A binder at this site on an ABC transporter from Comamonas faced a mixed chemical problem: strands, loops and a helix presented leucines, alanines and tryptophans among acidic side chains and a lysine. All structures and binding effects described here were predicted by computation, and none was measured experimentally.

Target sequence: MRALDDHEAAVQQPCLHWHDLRLAGAAPTAPGWSKTLSPGLILLLDASGDAAAPWLPVLAGRVPALSGQLHCGGVDSRHLQAYAAQVFWQNPREPLARREQLVSEWVAQTAQRWPLWDEAAWQRHVQGFVLKPQLGKPLWHLSTGSLRKLWMAAALASGAKLTVIDEPTAGLDGTALRYLQQALDALGAQLADAEAEDAAEVPPRWVLVAHWEALSDVTWDALVELPDPVG

Starting minibinder, 86 residues: MSPSAFSAENYEADLPDLEDLEYEYAEYMDEEEYEEFAEIMEEFRELIEDAKNNKDGTEKEYKRRFRELMRRYLDLLFRVRRRKRQ

A model of the two together, with the target as the first chain:
């Protein structure tokens, strides 16, 4: 039966993968970038500090690649809006869209958007990052560090099929950093356990963390070095 | 059919990138570190071969073992990298 014989198509749809992906600013001779990733907690290594800014918007479906194919969970990124709809990424380089919105209102709106929002996890992260005093404030009243804690707590709780975290340690004191490491490690273990037990009942999830080094006490499923954006 | 099942082929495809990073920092490794990287890479290959043959483990066990090797690899890599920056 030829209709069911094409195992390449079936395998490609369920994964996070890209083939011959190129950035608009890359040299014409730069090689394309290809990668296939199993679900889990993934370190995107940005050793120079220059690669995350151009690559993450493409991987998150905010802008198209110059060329190549990118798929997540069976959705082709050439359908940019559909692709981006499955991605949680609060880009720290973007200005606040609604500065006067209360944190609590932003959280409620965010939780409503994500059907797999994990309220129990959210409450743990509120406690671990000590976010309760911030909930009644407008977003622009938060320090850079508190805002990043909010974004990471929501990202971790979102359940989004593709979750992107950039600059995870920026603005964090030692206590917050230790909690972040514990929370990431726990999430990675949870994803590994869920994938192994019964994947048909739990959708796959990729959590991409862009950072210049590995975080202490975090166990990763993969290391991916981000290519030089120029080539 | 679920794509979330452990795929030894996906992990195998990762290994050349890990080897490339190892080579990038090779001149900053002492002999013990170089031997430790080689040991870790060999363990990765053995784990992948075991998983391909579906020999003695479950997908959960293969995933856990891979994650532990990745932790050892990264701890060593960034220890060497911090020395390069000094």
């Amino acid at each position: 039966m030829r209709a069911l014989d094409d195992h390449e198509a079936a395998v490609q749809q369920p994964c996070l993968h890209w083939h011959d992906l190129r950035l608009a600013g890359a040299a014409p001779t730069a090689p394309g970038w290809s990668k296939t990733l199993s679900p889990g907690l993934i370190l995107l290594l940005d050793a120079s500090g220059d690669a995350a800014a151009p690559w993450l918007p493409v991987l998150a479906g905010r802008v198209p690649a110059l060329s190549g194919q990118l798929h997540c969970g069976g959705v082709d990124s050439r359908h940019l809006q559909a692709y981006a709809a499955q991605v949680f990424w609060q880009n720290p380089r973007e200005p606040l869209a609604r500065r006067e919105q209360l944190v609590s209102e932003w959280v409620a709106q965010t939780a409503q958007r994500w059907p797999l929002w994990d309220e129990a996890a959210w409450q743990r992260h509120v406690q671990g990052f000590v976010l309760k005093p911030q909930l009644g404030k407008p977003l622009w009243h938060l320090s850079t560090g508190s805002l990043r804690k909010l974004w990471m707590a929501a990202a971790l709780a979102s359940g989004a099929k593709l979750t992107v975290i950039d600059e995870p340690t920026a603005g964090l004191d030692g206590t917050a950093l230790r909690y972040l490491q514990q929370a990431l490690d726990a999430l990675g273990a949870q994803l590994a356990d869920a994938e192994a037990e019964d994947a048909a009942e739990v959708p796959p999830r990729w959590v991409l963390v862009a950072h210049w080094e590995a975080l202490s006490d975090v166990t990763w499923d993969a290391l991916v070095e981000l290519p030089d954006p120029v080539g | 059919m679920s794509p979330s099942a452990f795929s030894a082929e996906n992990y195998e495809a990762d290994l050349p990138d890990l080897e490339d990073l190892e080579y990038e920092y090779a001149e900053y490794m002492d002999e013990e570190e170089y031997e430790e990287f080689a040991e870790i890479m060999e363990e990765f290959r053995e784990l992948i071969e075991d998983a391909k043959n579906n020999k003695d483990g479950t997908e959960k066990e293969y995933k856990r073992r891979f994650r532990e090797l990745m932790r050892r690899y990264l701890d060593l890599l960034f220890r060497v990298r911090r020395r390069k920056r000094q």

The binder met the target mainly through its helices 1 and 3. Each trial mutated the best design so far and was compared with it. Below, residues belong to the binder unless assigned to the target.

Trial 1 made Asp17→Tyr/Glu68→Tyr/Arg71→Tyr. Asp17 had formed a salt bridge with target Lys35, Glu68 had grazed target Thr219, and Arg71 had bonded to target Asp217 and Thr219. The combination was predicted to diminish binding greatly, and no reliable pose emerged. Removing charge pairs from both helices was a plausible cause, though no mutation was isolated.

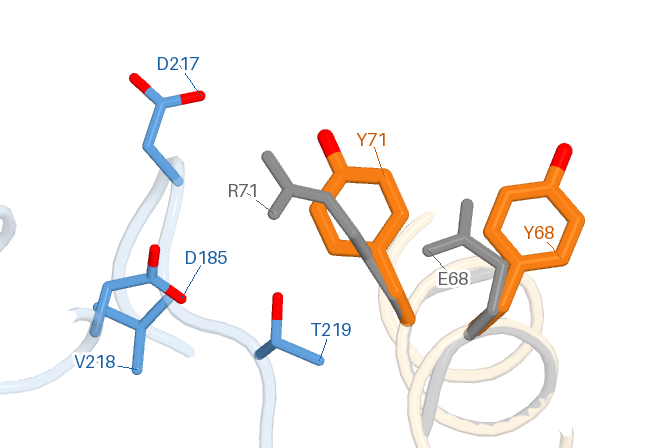
Arg71→Tyr/Glu68→Tyr overlaid on the earlier pose near target Asp217 and Thr219, with old side chains gray, new ones orange and target residues blue. In every panel, a dashed line is a polar contact in that particular model; the text counts only contacts that most of the models share.

Trial 2 tested Asp14→Pro, at a helix 1 residue that also paired with target Lys35. This was predicted to diminish binding sharply, leaving the binder's placement uncertain. Proline lacks both the charge and a backbone amide hydrogen, so it may have distorted the helix as well as removing the salt bridge.

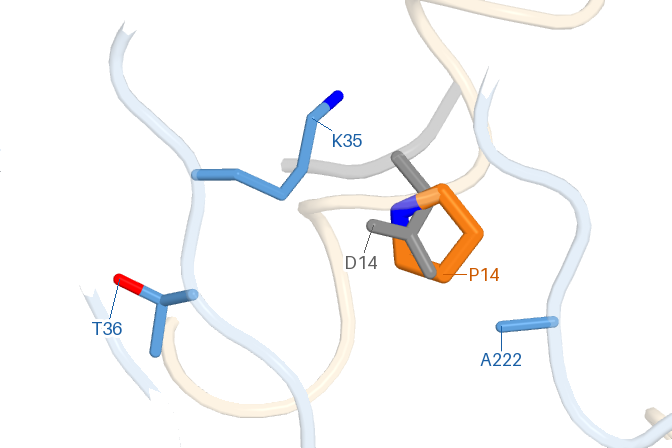
Asp14→Pro near target Lys35, Thr36 and Ala222.

Trial 3 combined Ser4→Arg/Phe66→Leu/Glu68→Trp. Ser4 had no lasting contact, while Phe66 and Glu68 had brushed target Asp221 and Thr219, respectively. Binding was predicted to diminish. Arg4 just reached target Glu195, the other new residues made no steady contact, and the binder shifted. Helix 1 lost its bonds to target Lys35 and Ser38, which probably contributed.

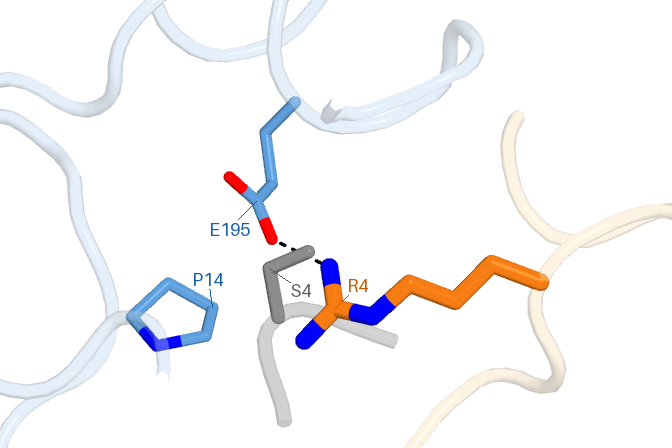
Ser4→Arg near target Pro14 and Glu195, with the old binder overlaid on the new pose.

Trial 4 introduced Pro3→Asp/Met70→Tyr/Tyr73→Met. Pro3 had no steady partner, Met70 had rested against target Trp220 and Ala222, and Tyr73 had skimmed target Leu223. Together these were predicted to diminish binding severely. No dependable pose resulted, but a rigid tyrosine may have fitted poorly where the flexible Met70 had lain.

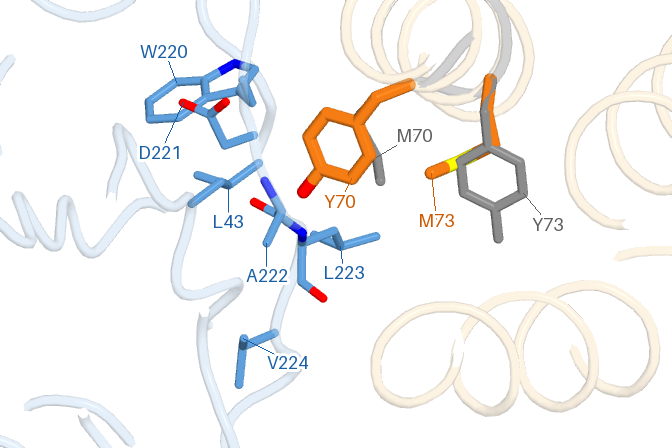
Met70→Tyr/Tyr73→Met overlaid on the earlier pose near target Trp220, Ala222 and Leu223.

In trial 5, Glu59→Lys/Leu74→Arg/Arg82→Leu altered helix 3. Glu59 had grazed target Ala196, Leu74 had nestled against target Ala214, Trp220 and Leu223, and Arg82 had paired with target Glu213. The set was predicted to diminish binding greatly, and the binder could not be placed with confidence. Burying a charge at position 74 was a likely cost, although the other mutations could have added to it.

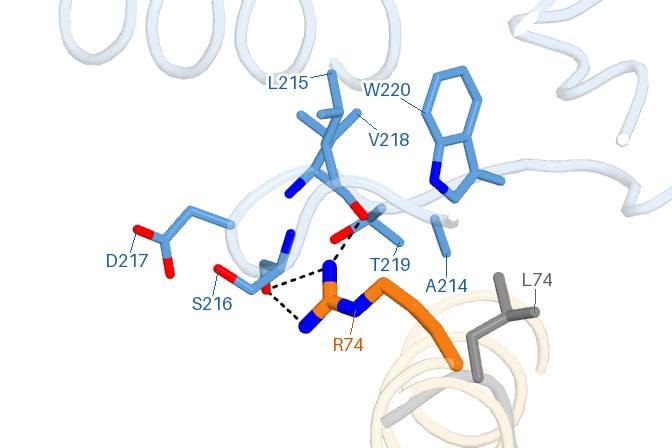
Leu74→Arg near target Ala214, Asp217 and Trp220.

Trial 6 made only Leu74→Phe, at the same contact with target Ala214, Trp220 and Leu223. It was predicted to diminish binding. The ring traded target Ala214 for Leu43, and elsewhere Lys60, Lys63 and Arg81 lost interactions. The larger side chain may have disturbed the seating of helix 3 despite being hydrophobic.

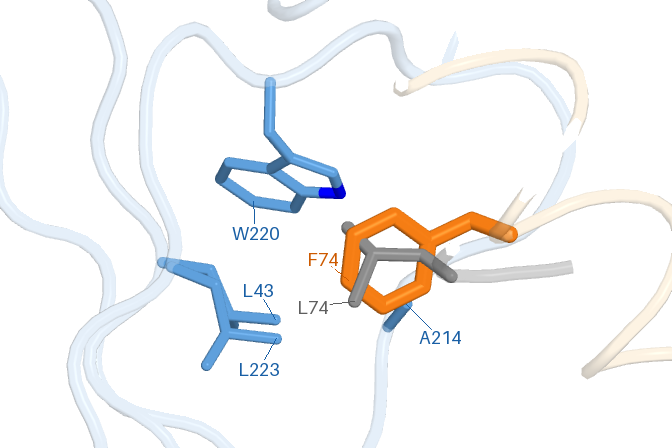
Leu74→Phe among target Leu43, Ala214, Trp220 and Leu223.

Trial 7 reversed a helix 1 charge with Glu24→Arg. The glutamate had sat close to target Glu225. The mutation was predicted to boost binding and was carried forward. Arg24 formed a salt bridge with target Glu225, so the gain probably came from turning repulsion into attraction. Helix 1 also rearranged its contacts: the salt bridges to target Lys35 gave way to a backbone hydrogen bond from Ala13, and Asp14 replaced Asn10 in bonding to target Ser38.

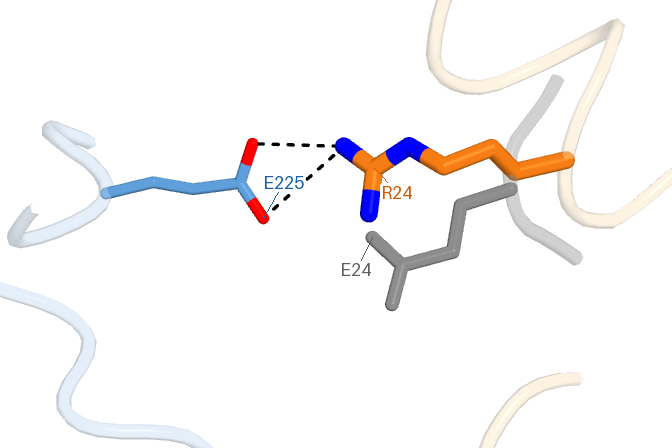
Glu24→Arg beside target Glu225.

Trial 8 applied Lys60→Ala/Lys63→Arg/Arg81→Leu. Lys60 had leaned on target Ala196, Lys63 had engaged target Ala192 and Asp221, and Arg81 had hydrogen-bonded to the backbone of target Ala47 and Trp212. These were predicted to diminish binding. In a shifted pose, Arg63 added bonds to target Pro39 and Glu195, but Ala60 scarcely reached the target and Leu81 had no steady contact. Leucine's inability to replace the Arg81 hydrogen bonds was one possible cost.

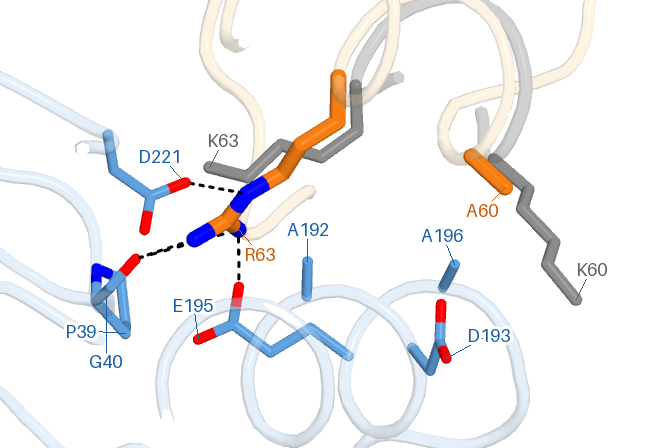
Lys63→Arg/Lys60→Ala near target Pro39, Glu195, Ala196 and Asp221.

Trial 9 brought Asp14→Glu/Lys60→Leu/Lys63→Glu. Asp14 had bonded to target Ser38 and touched target Ala222, Lys60 had met target Ala196, and Lys63 had paired with target Asp221. Binding was predicted to diminish steeply, with no trustworthy pose. Glu63 would have faced the target's acidic side chains, making repulsion a reasonable but unproven explanation.

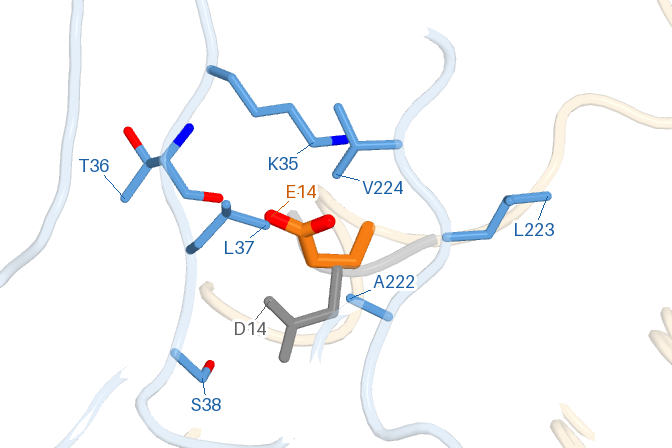
Asp14→Glu overlaid on the earlier pose near target Lys35, Ser38 and Ala222.

Trial 10 tested Asn10→Val, where the asparagine had only lightly touched target Ser38. The swap was predicted to diminish binding. Valine settled against that serine, but hydrogen bonds from the Leu15 backbone to target Lys35 and from Arg81 to target Ala47 disappeared. Beta-branched valine suits helices poorly and may have nudged helix 1.

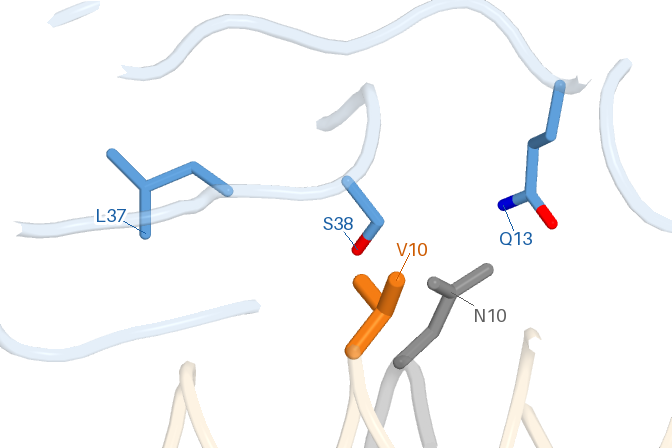
Asn10→Val near target Gln13, Leu37 and Ser38.

Trial 11 made Lys63→Arg alone. The lysine had lain against target Ala192 while pairing with target Asp221. This was predicted to diminish binding greatly. Arginine kept both interactions and added contacts with target Pro39 and Glu195. The contacts explained neither the loss nor why it exceeded that of trial 8, which included the same mutation.

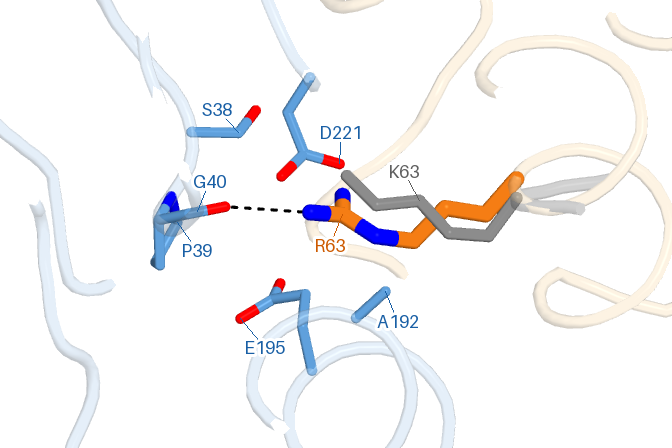
Lys63→Arg near target Pro39, Ala192, Glu195 and Asp221.

Trial 12 joined Met29→Ala/Glu59→Val/Met70→Leu. Met29, in a loop, had no steady contact, Glu59 had rested on target Ala196, and Met70 on target Trp220. The trio was predicted to boost binding and joined Arg24 in the best design so far. Ala29 stayed off the interface, Val59 still met target Ala196, and Leu70 covered target Trp220, Asp221 and Ala222. The pose shifted, bringing Ala5 against target Glu195 and restoring the salt bridges to target Lys35 in place of the hydrogen bonds from trial 7. Broader packing by Leu70 may have helped, but its share could not be separated.

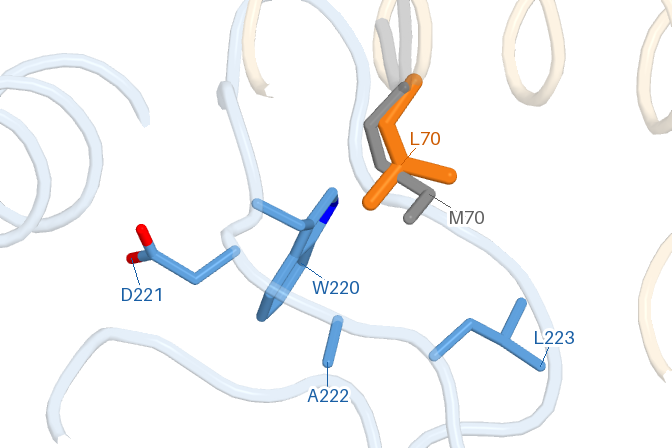
Met70→Leu beside target Trp220, Asp221, Ala222 and Leu223.

In trial 13, Phe78→Ile replaced a helix 3 ring that had spanned target Leu45, Glu213, Ala214 and Leu223. Binding was predicted to diminish. Isoleucine retained only target Ala214, and the binder moved, losing the Asp17 salt bridge. The shorter side chain apparently could not reach across this patch.

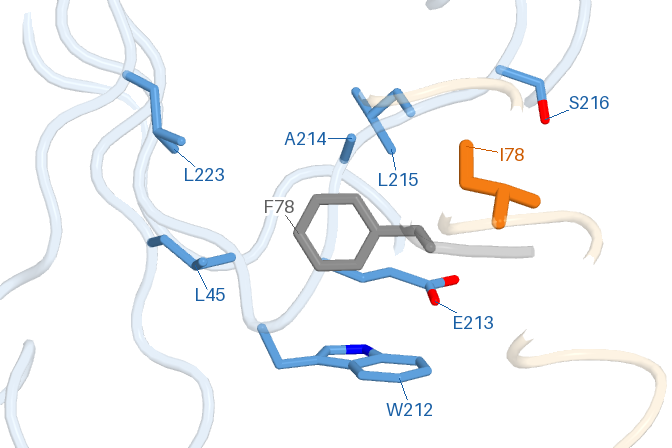
Phe78→Ile near target Leu45, Glu213, Ala214 and Leu223.

Trial 14 made Glu9→Asp/Asn10→Val/Arg71→Lys. Glu9 had no stable partner, Asn10 had brushed target Thr36 and Ser38, and Arg71 had bonded to target Asp217 and Thr219. The group was predicted to diminish binding. Asp9 remained free and Val10 met target Thr36, while Lys71 made only glancing contacts. Lysine probably could not reproduce arginine's reach and bonding, though Val10 had already been unfavorable alone.

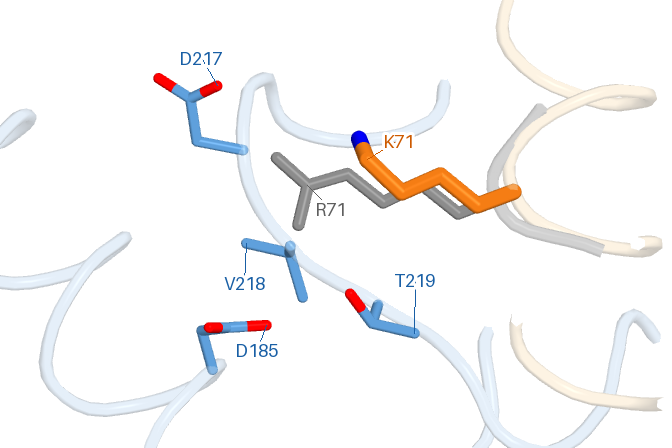
Arg71→Lys near target Asp217, Val218 and Thr219.

Trial 15 tested Lys60→Ala alone, at the contact with target Ala196. Predicted binding was essentially unchanged, and Lys60 was retained. Alanine touched the same residue, suggesting that the lysine's length and charge added little.

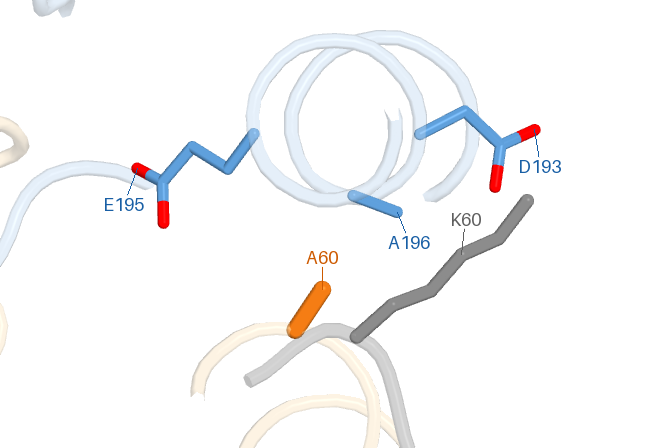
Lys60→Ala near target Asp193, Glu195 and Ala196.

Trial 16 combined Met41→Phe/Lys60→Ala/Arg64→Gln. Of the old residues, only Lys60 had a steady contact, with target Ala196. Predicted binding stayed about level, and the mutations were not kept. Ala60 grazed its partner, while Phe41 in helix 2 and Gln64 in helix 3 remained off the interface, which likely explained the tolerance.

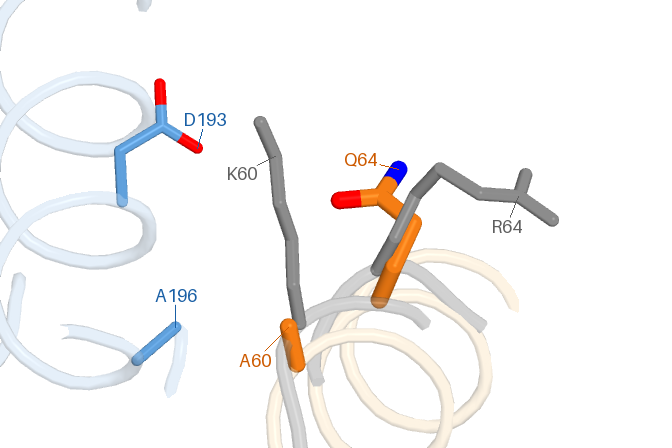
Lys60→Ala/Arg64→Gln near target Asp193 and Ala196.

Trial 17 introduced Ala5→Tyr/Tyr25→Ile/Arg67→Phe. Ala5 had touched target Glu195 and Tyr25 target Leu45, while Arg67 had bonded to target Asp221 and the backbone of target Gly188 and Thr219. These were predicted to diminish binding severely, and no reliable pose was found. Phenylalanine could supply none of those arginine bonds, a likely cause that this trial did not isolate.

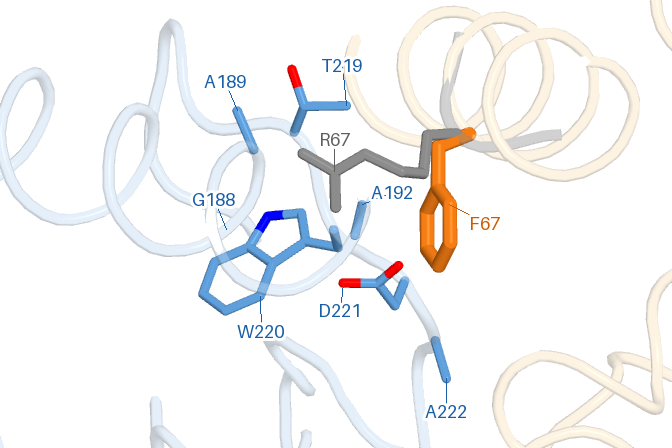
Arg67→Phe overlaid on the earlier pose near target Gly188, Thr219 and Asp221.

The best design overall came from trial 12. Its mutations, Glu24→Arg/Met29→Ala/Glu59→Val/Met70→Leu, were predicted to boost binding greatly over the start, with a confidently modelled interface.

Final sequence: MSPSAFSAENYEADLPDLEDLEYRYAEYADEEEYEEFAEIMEEFRELIEDAKNNKDGTVKEYKRRFRELLRRYLDLLFRVRRRKRQ

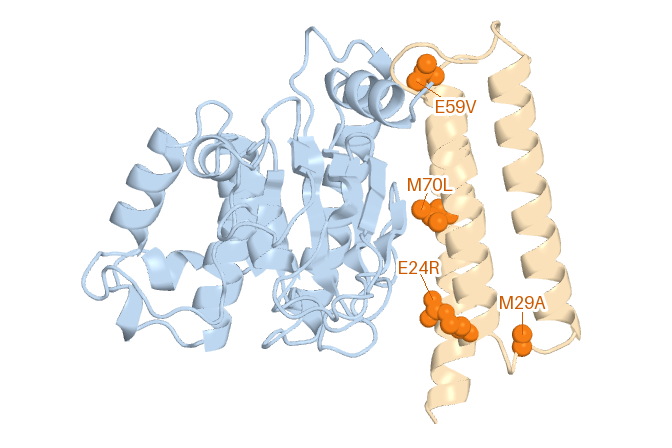
The final complex, with the target pale blue, the binder pale orange and the mutated side chains as orange spheres.

Overall, the predictions favored closely fitted hydrophobic side chains on helix 3: leucine at 70 and 74 and phenylalanine at 78, together covering target Leu45, Ala214, Trp220 and Leu223. Around them they favored positive charges facing the target's acids, with Arg24 at target Glu225, Lys63 and Arg67 at target Asp221, Arg71 at target Asp217 and Arg82 at target Glu213. Asp14 and Asp17 complemented target Lys35, and Arg81 bonded to the target backbone. Single mutations supported the choices at 14, 24, 63, 74 and 78, whereas the others rested on contacts and combined mutations. Position 60 tolerated alanine. The predictions disfavored an acid at 24, proline at 14, valine at 10, a bulky ring at 74, a smaller side chain at 78, and even the conservative change to arginine at 63.